Engineer: The target is a [ribosomal protein bS18]-alanine N-acetyltransferase from Sporichthyaceae, and the binder is a 70-residue minibinder.

Target sequence: MELRPVRWWDIEELTGIEAVLFGVDAWTAETFWGELAGIPATRWYRAAVEGEEIVGYVGLAAIEGTGDVQTIAVRHDHQGTGLGGVLLGELLTQAQNAGCSEVLLEVRADNTAAIALYRRRDFVQIAERPQYYQDGVAALIMRREMSG

Starting binder: MLRRVVRELREEYRREDPAIVDVALEQLAEYVRERGEEKFTREEMLALFAEIFEPLKPGAEALRNGRHLR

Computed backbone of the complex, before any changes:
Amino acid sequence: MELRPVRWWDIEELTGIEAVLFGVDAWTAETFWGELAGIPATRWYRAAVEGEEIVGYVGLAAIEGTGDVQTIAVRHDHQGTGLGGVLLGELLTQAQNAGCSEVLLEVRADNTAAIALYRRRDFVQIAERPQYYQDGVAALIMRREMSG
Amino acid sequence: MLRRVVRELREEYRREDPAIVDVALEQLAEYVRERGEEKFTREEMLALFAEIFEPLKPGAEALRNGRHLR
């Protein structure tokens, strides 16, 4: 398994993975293109690759000292393997390198595995957005303080 | 040759946002290098650049999405 930068030709494969994992909340190709437009100034994106296939990906927005986890995703057949933690760790390293004082994320309130992972990496819930996702589930807003 | 095409594209797109042009040029260069520079004609590289550049333009993104939903 190798981590490499996301490229424009990955977008079709990424949107395929998005559709399976996130359904109606999936990002579109247009969203991914918009993220690529910010690389490297405000965006940083990596894909986890096995052979020729993307099995996970992670994206950071870092603007004026605040990092945002734009996306972090692991294909179903690679979930529960620790890959989510690897991707999050790489993102946090990049946020540190970019000089972020904090990193924020939004996560479905019913995603107990992701919430547990984020808590182990020192994210704490700071807010909740009721009925944020299209199926009516709330989003938790979580924040990690970056030490300088 | 990729270097000549890059110079030509910088001149042709000189009135566009140079940051967006740079993103598109890097994406083109990575695509061509990974597959072998010798396998592409000048015309093919110019066409690929246009394919990469058009969706990066802010106006196109604004019309389709308005804002990110994350």

What is the site like?

Analyst: It includes the target's aromatic Trp8, Trp9, Trp27 and Trp33, small Gly34 and Ala37, and charged Arg7, Glu18, Glu30 and Glu35. The starting binder, our first baseline, has no reliable placement on it. All structures and outcomes here are computed predictions, untested by experiment.

Engineer: What would you expect P55K, in the binder's third helix, to do to binding?

Analyst: Probably strengthen it, so it becomes the baseline. The binder now has a defined pose, with Lys55 against the target's Trp33. Lysine's long side chain can lie along an aromatic ring, and removing proline may also steady the helix.

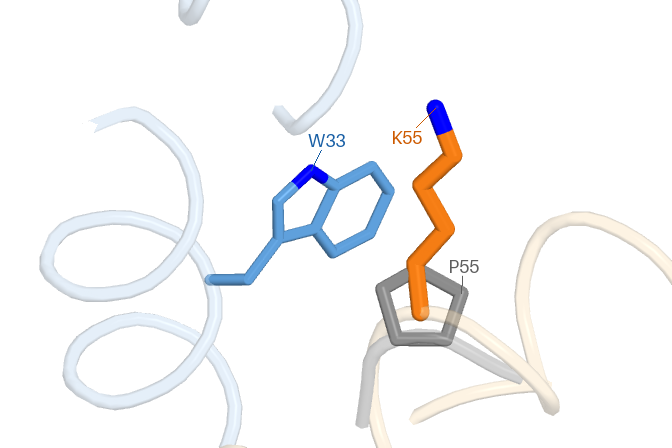
P55K with the old side chain in gray, the new in orange and the target's Trp33 in blue. In every panel, a dashed line is a polar contact in that particular model; the text counts only contacts that most of the models share.

Engineer: Binder Glu30 lies against the target's Arg7 and Trp9, forming a salt bridge with Arg7, while binder Arg67 has no steady partner. What is the expected outcome of E30A/R67A?

Analyst: Probably unchanged binding, so the baseline stays. Ala30 keeps both neighbours without the bridge. The pose shifts, binder Glu26 pairs with Arg7, and binder His68 hydrogen-bonds to target Glu35, which may compensate.

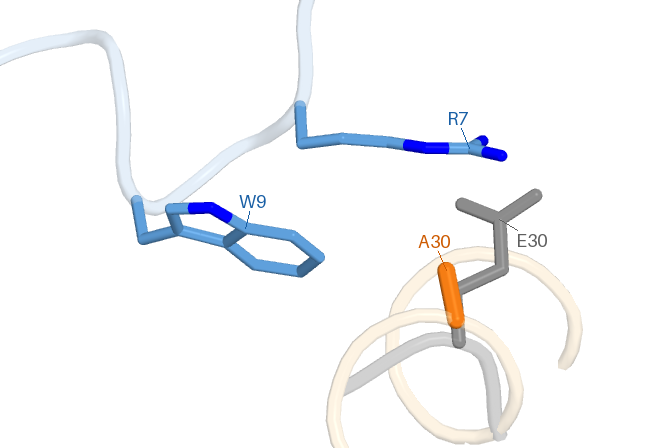
E30A beside the target's Arg7 and Trp9.

Engineer: Leu63, in the binder's third helix, grazes the target around Gly34, Glu35, Ala37 and Arg43. Should I expect L63I to boost binding?

Analyst: No, expect no change, and the baseline holds. Ile63 sits closer against those four residues, and binder Glu34 gains a salt bridge to target Arg7, but these contacts bring no evident benefit.

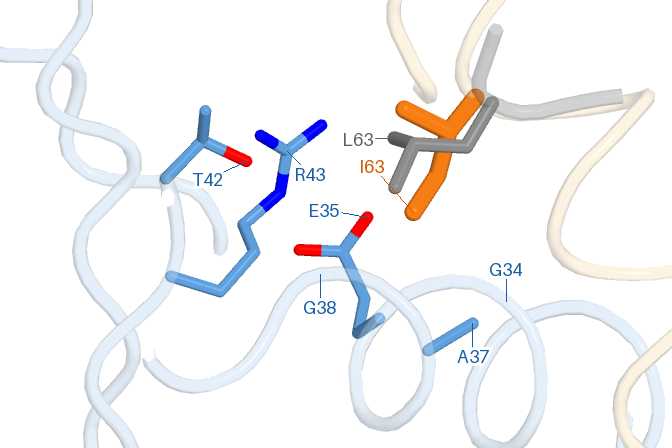
L63I with the target's Gly34, Glu35, Ala37 and Arg43.

Engineer: After those substitutions at Glu30 and Leu63 are combined as E30A/L63I, how well does the binder bind?

Analyst: Probably better than before, and both are carried forward. Ala30 still meets Arg7 and Trp9, while Ile63 touches the target only lightly. The pose shifts, bringing the binder's loop residues His68 and Leu69 against target Trp27 and Tyr132, respectively. That may outweigh a lost backbone hydrogen bond between binder Gln27 and target Trp8.

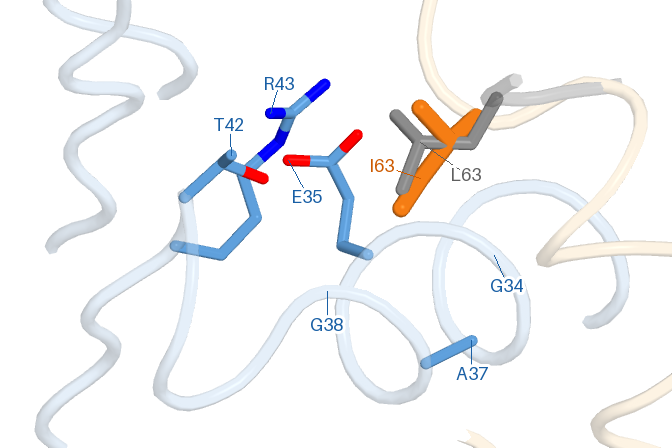
L63I, within the double variant, near the target's Gly34, Glu35, Gly38 and Arg43.

Engineer: Ile52, in the binder's third helix, rests on target Trp8. How does I52W compare with the baseline?

Analyst: It probably underperforms by a wide margin and is dropped. No reliable pose remains. The space beside Trp8 likely fits isoleucine but not a bulky double ring.

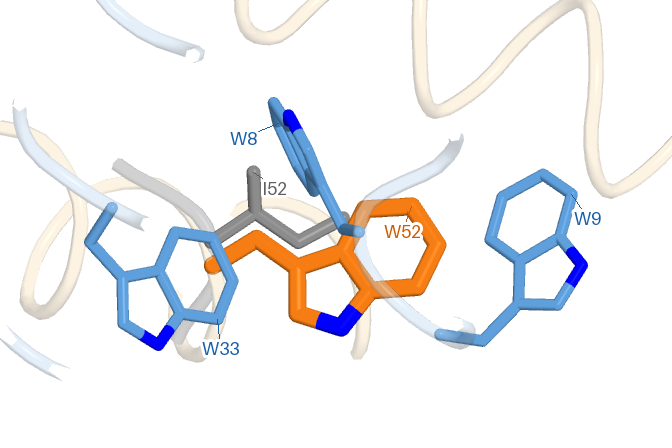
I52W among the target's Trp8, Trp9 and Trp33.

Engineer: In the binder's second helix, Gln27 lies against target Trp8 and hydrogen-bonds to its backbone, while Arg35 brushes target Trp9. Does Q27N/R35E retain, exceed or fall short of baseline binding?

Analyst: It is predicted to fall far short, with no dependable placement, and is set aside. The shorter asparagine may not reach the backbone, although the charge reversal at 35 could also be responsible.

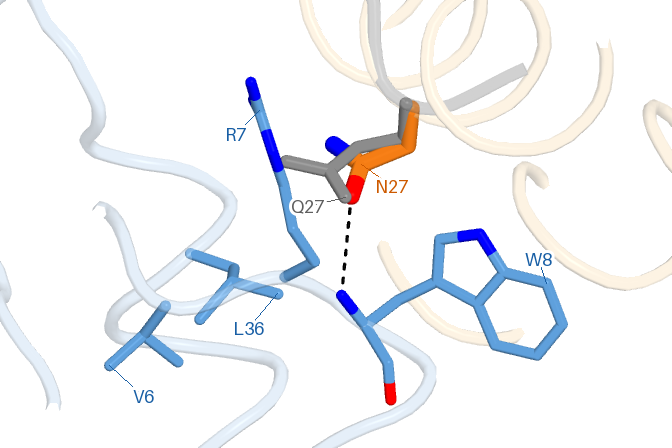
Q27N near the target's Val6, Arg7, Trp8 and Leu36.

Engineer: Binder Ala30 contacts target Arg7 and Trp9. What would A30Y do to binding, if anything?

Analyst: Probably nothing, so alanine stays. Tyr30 meets the same two residues, and binder Gln27 regains a backbone hydrogen bond to Trp8. The position seems to have room for a ring without needing one.

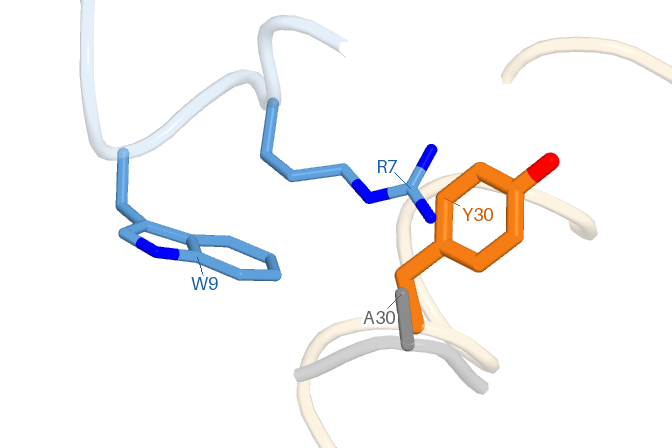
A30Y beside the target's Arg7 and Trp9.

Engineer: Val23, in the binder's second helix, sits against target Ala37. What outcome do you expect from V23W?

Analyst: Probably greatly diminished binding, so it is discarded. The binder no longer settles convincingly. This position apparently lies too close to the target to accommodate tryptophan.

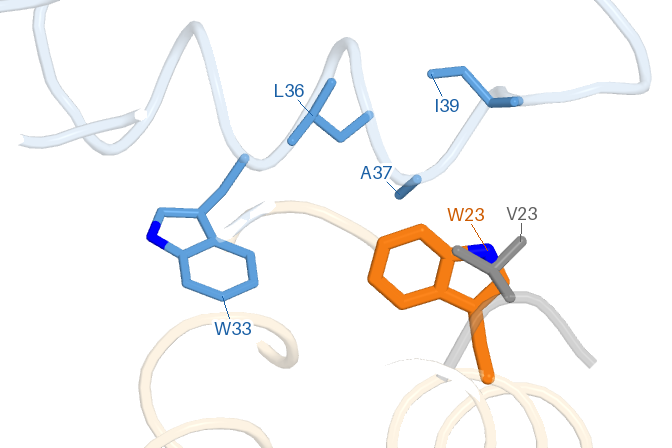
V23W with the target's Trp33, Leu36, Ala37 and Ile39.

Engineer: Binder Gln27 bonds to the target's Trp8 backbone, and binder Leu69 rests on target Tyr132 and Tyr133. Should I expect a boost from Q27D/L69Y?

Analyst: No, expect a steep decline, and neither is kept. The pose becomes uncertain. Aspartate lacks glutamine's reach and its hydrogen-bond donor, and tyrosine may crowd the loop, but their effects cannot be separated.

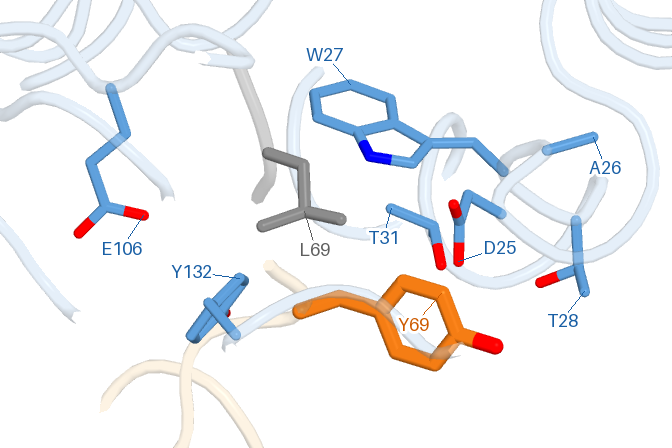
L69Y, laid onto the earlier design's pose, near the target's Trp27, Glu106 and Tyr132.

Engineer: Binder Val23 contacts target Ala37, and binder Arg67 now forms a salt bridge with target Glu106. How well does the binder bind after V23S/R67A?

Analyst: Probably better, making this the baseline. Ser23 keeps the Ala37 contact and hydrogen-bonds to the backbone of target Leu36 and Ile39, while Ala67 has no steady partner. Binder Ala62 and Ile63 pick up target Glu30 and Thr31, and binder Ala30 leaves Trp9. Serine's bonds are a plausible cause, though neither substitution is tested alone.

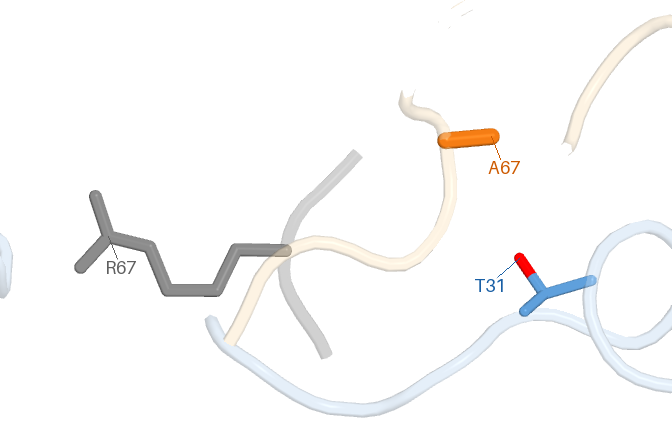
R67A near the target's Thr31, with the old binder laid onto the new pose.

Engineer: Binder Gln27 still bonds to target Trp8, and binder Lys55 lies on target Trp33. How does Q27L/K55F measure up against the baseline?

Analyst: It probably underperforms badly, with no clear pose, so the baseline stands. Leucine's side chain cannot hydrogen-bond, and phenylalanine may fit Trp33 less well than flexible lysine. Either could explain the loss.

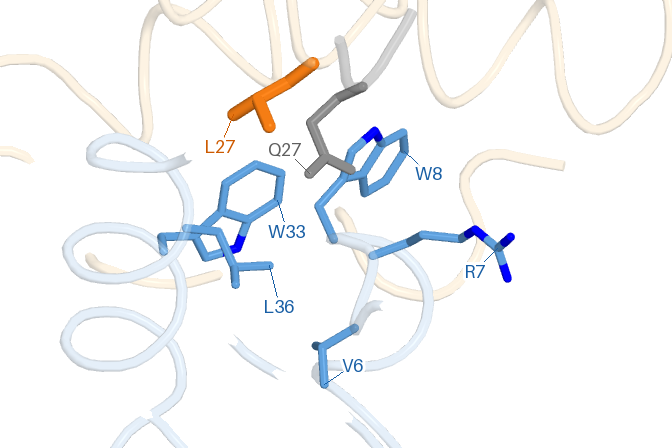
Q27L near the target's Arg7, Trp8, Trp33 and Leu36.

Engineer: Binder Ile20 just reaches target Ala37, and binder Ala60 skims Gly34 and Ala37. Does I20G/A60V match, exceed or fall short of baseline binding?

Analyst: It is predicted to fall far short and is dropped. No trustworthy placement remains. Glycine may loosen the binder's second helix, or valine may be too large where the third approaches the target.

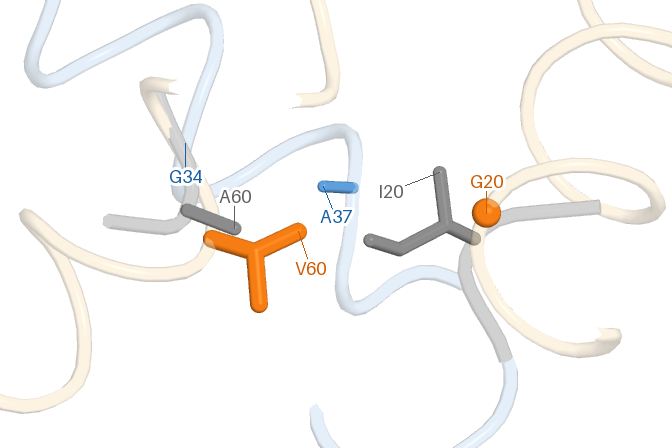
A60V and I20G with the target's Gly34 and Ala37.

Engineer: A60L/R70E changes that same alanine and the binder's terminal Arg70. On the target, Arg70 forms a salt bridge with Glu18, lies against Phe22 and Trp27, and hydrogen-bonds to Thr71. What would this do to binding?

Analyst: Probably weaken it severely, so neither is kept. The pose is again unresolved. Glutamate could be repelled by Glu18, and leucine could collide with the target's helix, so the blame is uncertain.

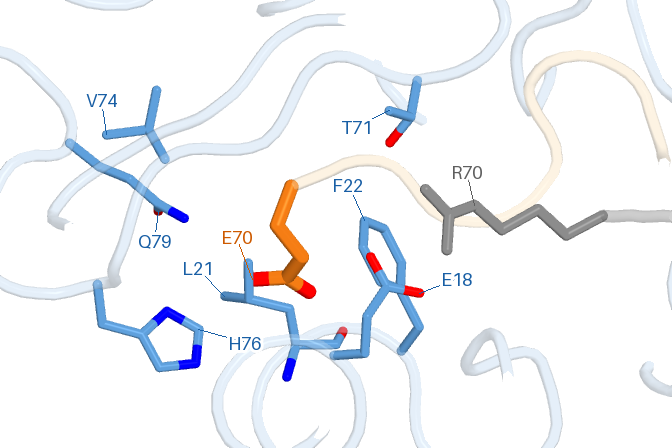
R70E, laid onto the earlier design's pose, near the target's Glu18, Phe22 and Thr71.

Engineer: Pro58, in the binder's third helix, has only glancing contact with target Glu30. What is the expected outcome of P58A?

Analyst: Probably much improved binding, and it becomes the baseline. Ala58 touches Glu30 just as lightly, and binder Ile63 loses target Thr31, so the contacts do not explain the gain. Replacing proline restores a backbone hydrogen-bond donor, which may give a more regular helix.

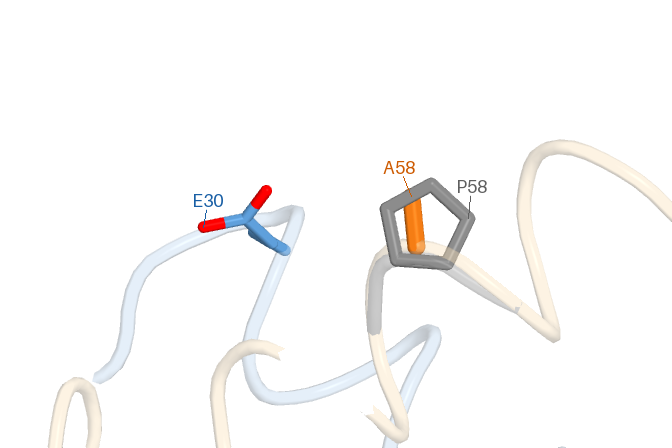
P58A beside the target's Glu30.

Engineer: Binder Ala60 still skims target Gly34 and Ala37. Should I expect A60P to boost binding?

Analyst: No, expect a large decline, so alanine stays. The pose shifts and Pro60 meets target Glu30. Binder Ala62 loses that residue, and binder Ile63 loses target Gly34 and Glu35. Proline likely distorts the helix that presents them.

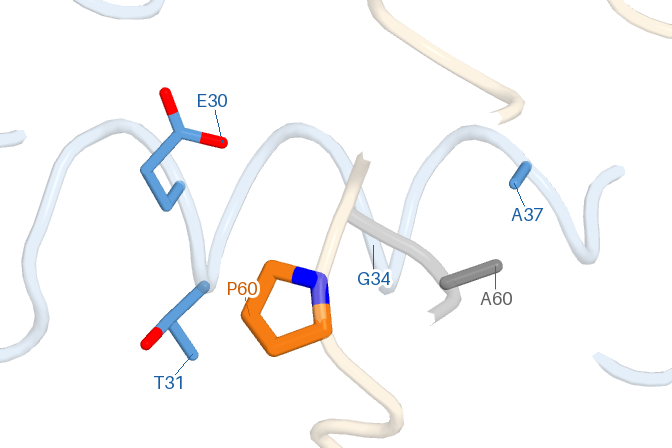
A60P with the target's Glu30, Thr31, Gly34 and Ala37.

Engineer: His68, in the binder's closing loop, leans on target Trp27 and Thr31. After H68N, how well does it bind?

Analyst: Probably better than before, and the substitution is kept. Asn68 stays against Trp27, adds a backbone hydrogen bond to it, and bonds to target Glu35. Target Thr31 regains contact with binder Ile63 and gains a backbone hydrogen bond with binder Ala67. The smaller amide may let the loop settle closer.

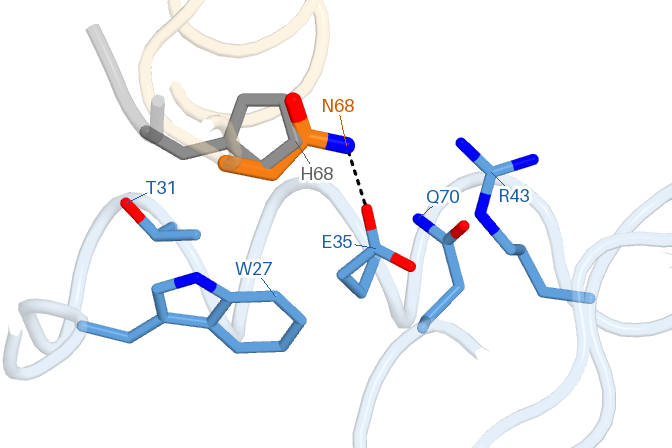
H68N among the target's Trp27, Thr31 and Glu35.

Engineer: Binder Ala58 only brushes target Glu30. Does A58V retain, exceed or fall short of baseline binding?

Analyst: It is predicted to retain it, leaving the baseline unchanged. Val58 makes fuller contact with Glu30 to no clear advantage, which suggests that the absence of proline matters more here than packing.

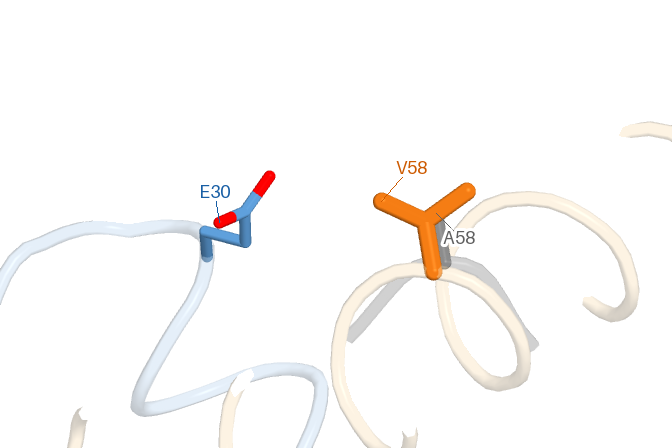
A58V beside the target's Glu30.

Engineer: Which design is best overall?

Analyst: The one carrying V23S/E30A/P55K/P58A/L63I/R67A/H68N. It is predicted to bind far better than the start, with a confidently modelled interface.

Final binder: MLRRVVRELREEYRREDPAIVDSALEQLAAYVRERGEEKFTREEMLALFAEIFEKLKAGAEAIRNGANLR

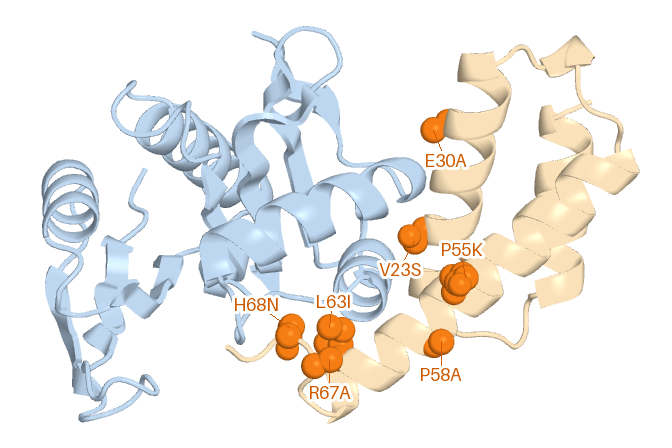
The final complex, with the target pale blue, the binder pale orange and side chains that differ from the start as orange spheres.

Engineer: What does this target want from a binder?

Analyst: The predictions favor two helices and a loop sharing the interface. On the binder's second helix, they favor a small polar Ser23 and a longer Gln27, both hydrogen-bonding to target backbone. Binder Glu26 pairs with target Arg7, and binder Tyr31 covers Trp8 and Trp9, though neither is varied. Position 30 accepts alanine or tyrosine.

On the third helix, they favor aliphatic packing: Ile52 on target Trp8, Lys55 and Leu56 on target Trp33, and Ala62 and Ile63 along the target's helix, with a small Ala60 nearby. In the loop, they favor Asn68 bonding to target Trp27 and Glu35, and a positive Arg70 facing target Glu18.

They disfavor tryptophan at binder positions 23 and 52, and proline at 55, 58 and 60. Replacing Gln27, enlarging Ala60 or reversing Arg70's charge also looks risky, although that evidence comes from paired substitutions.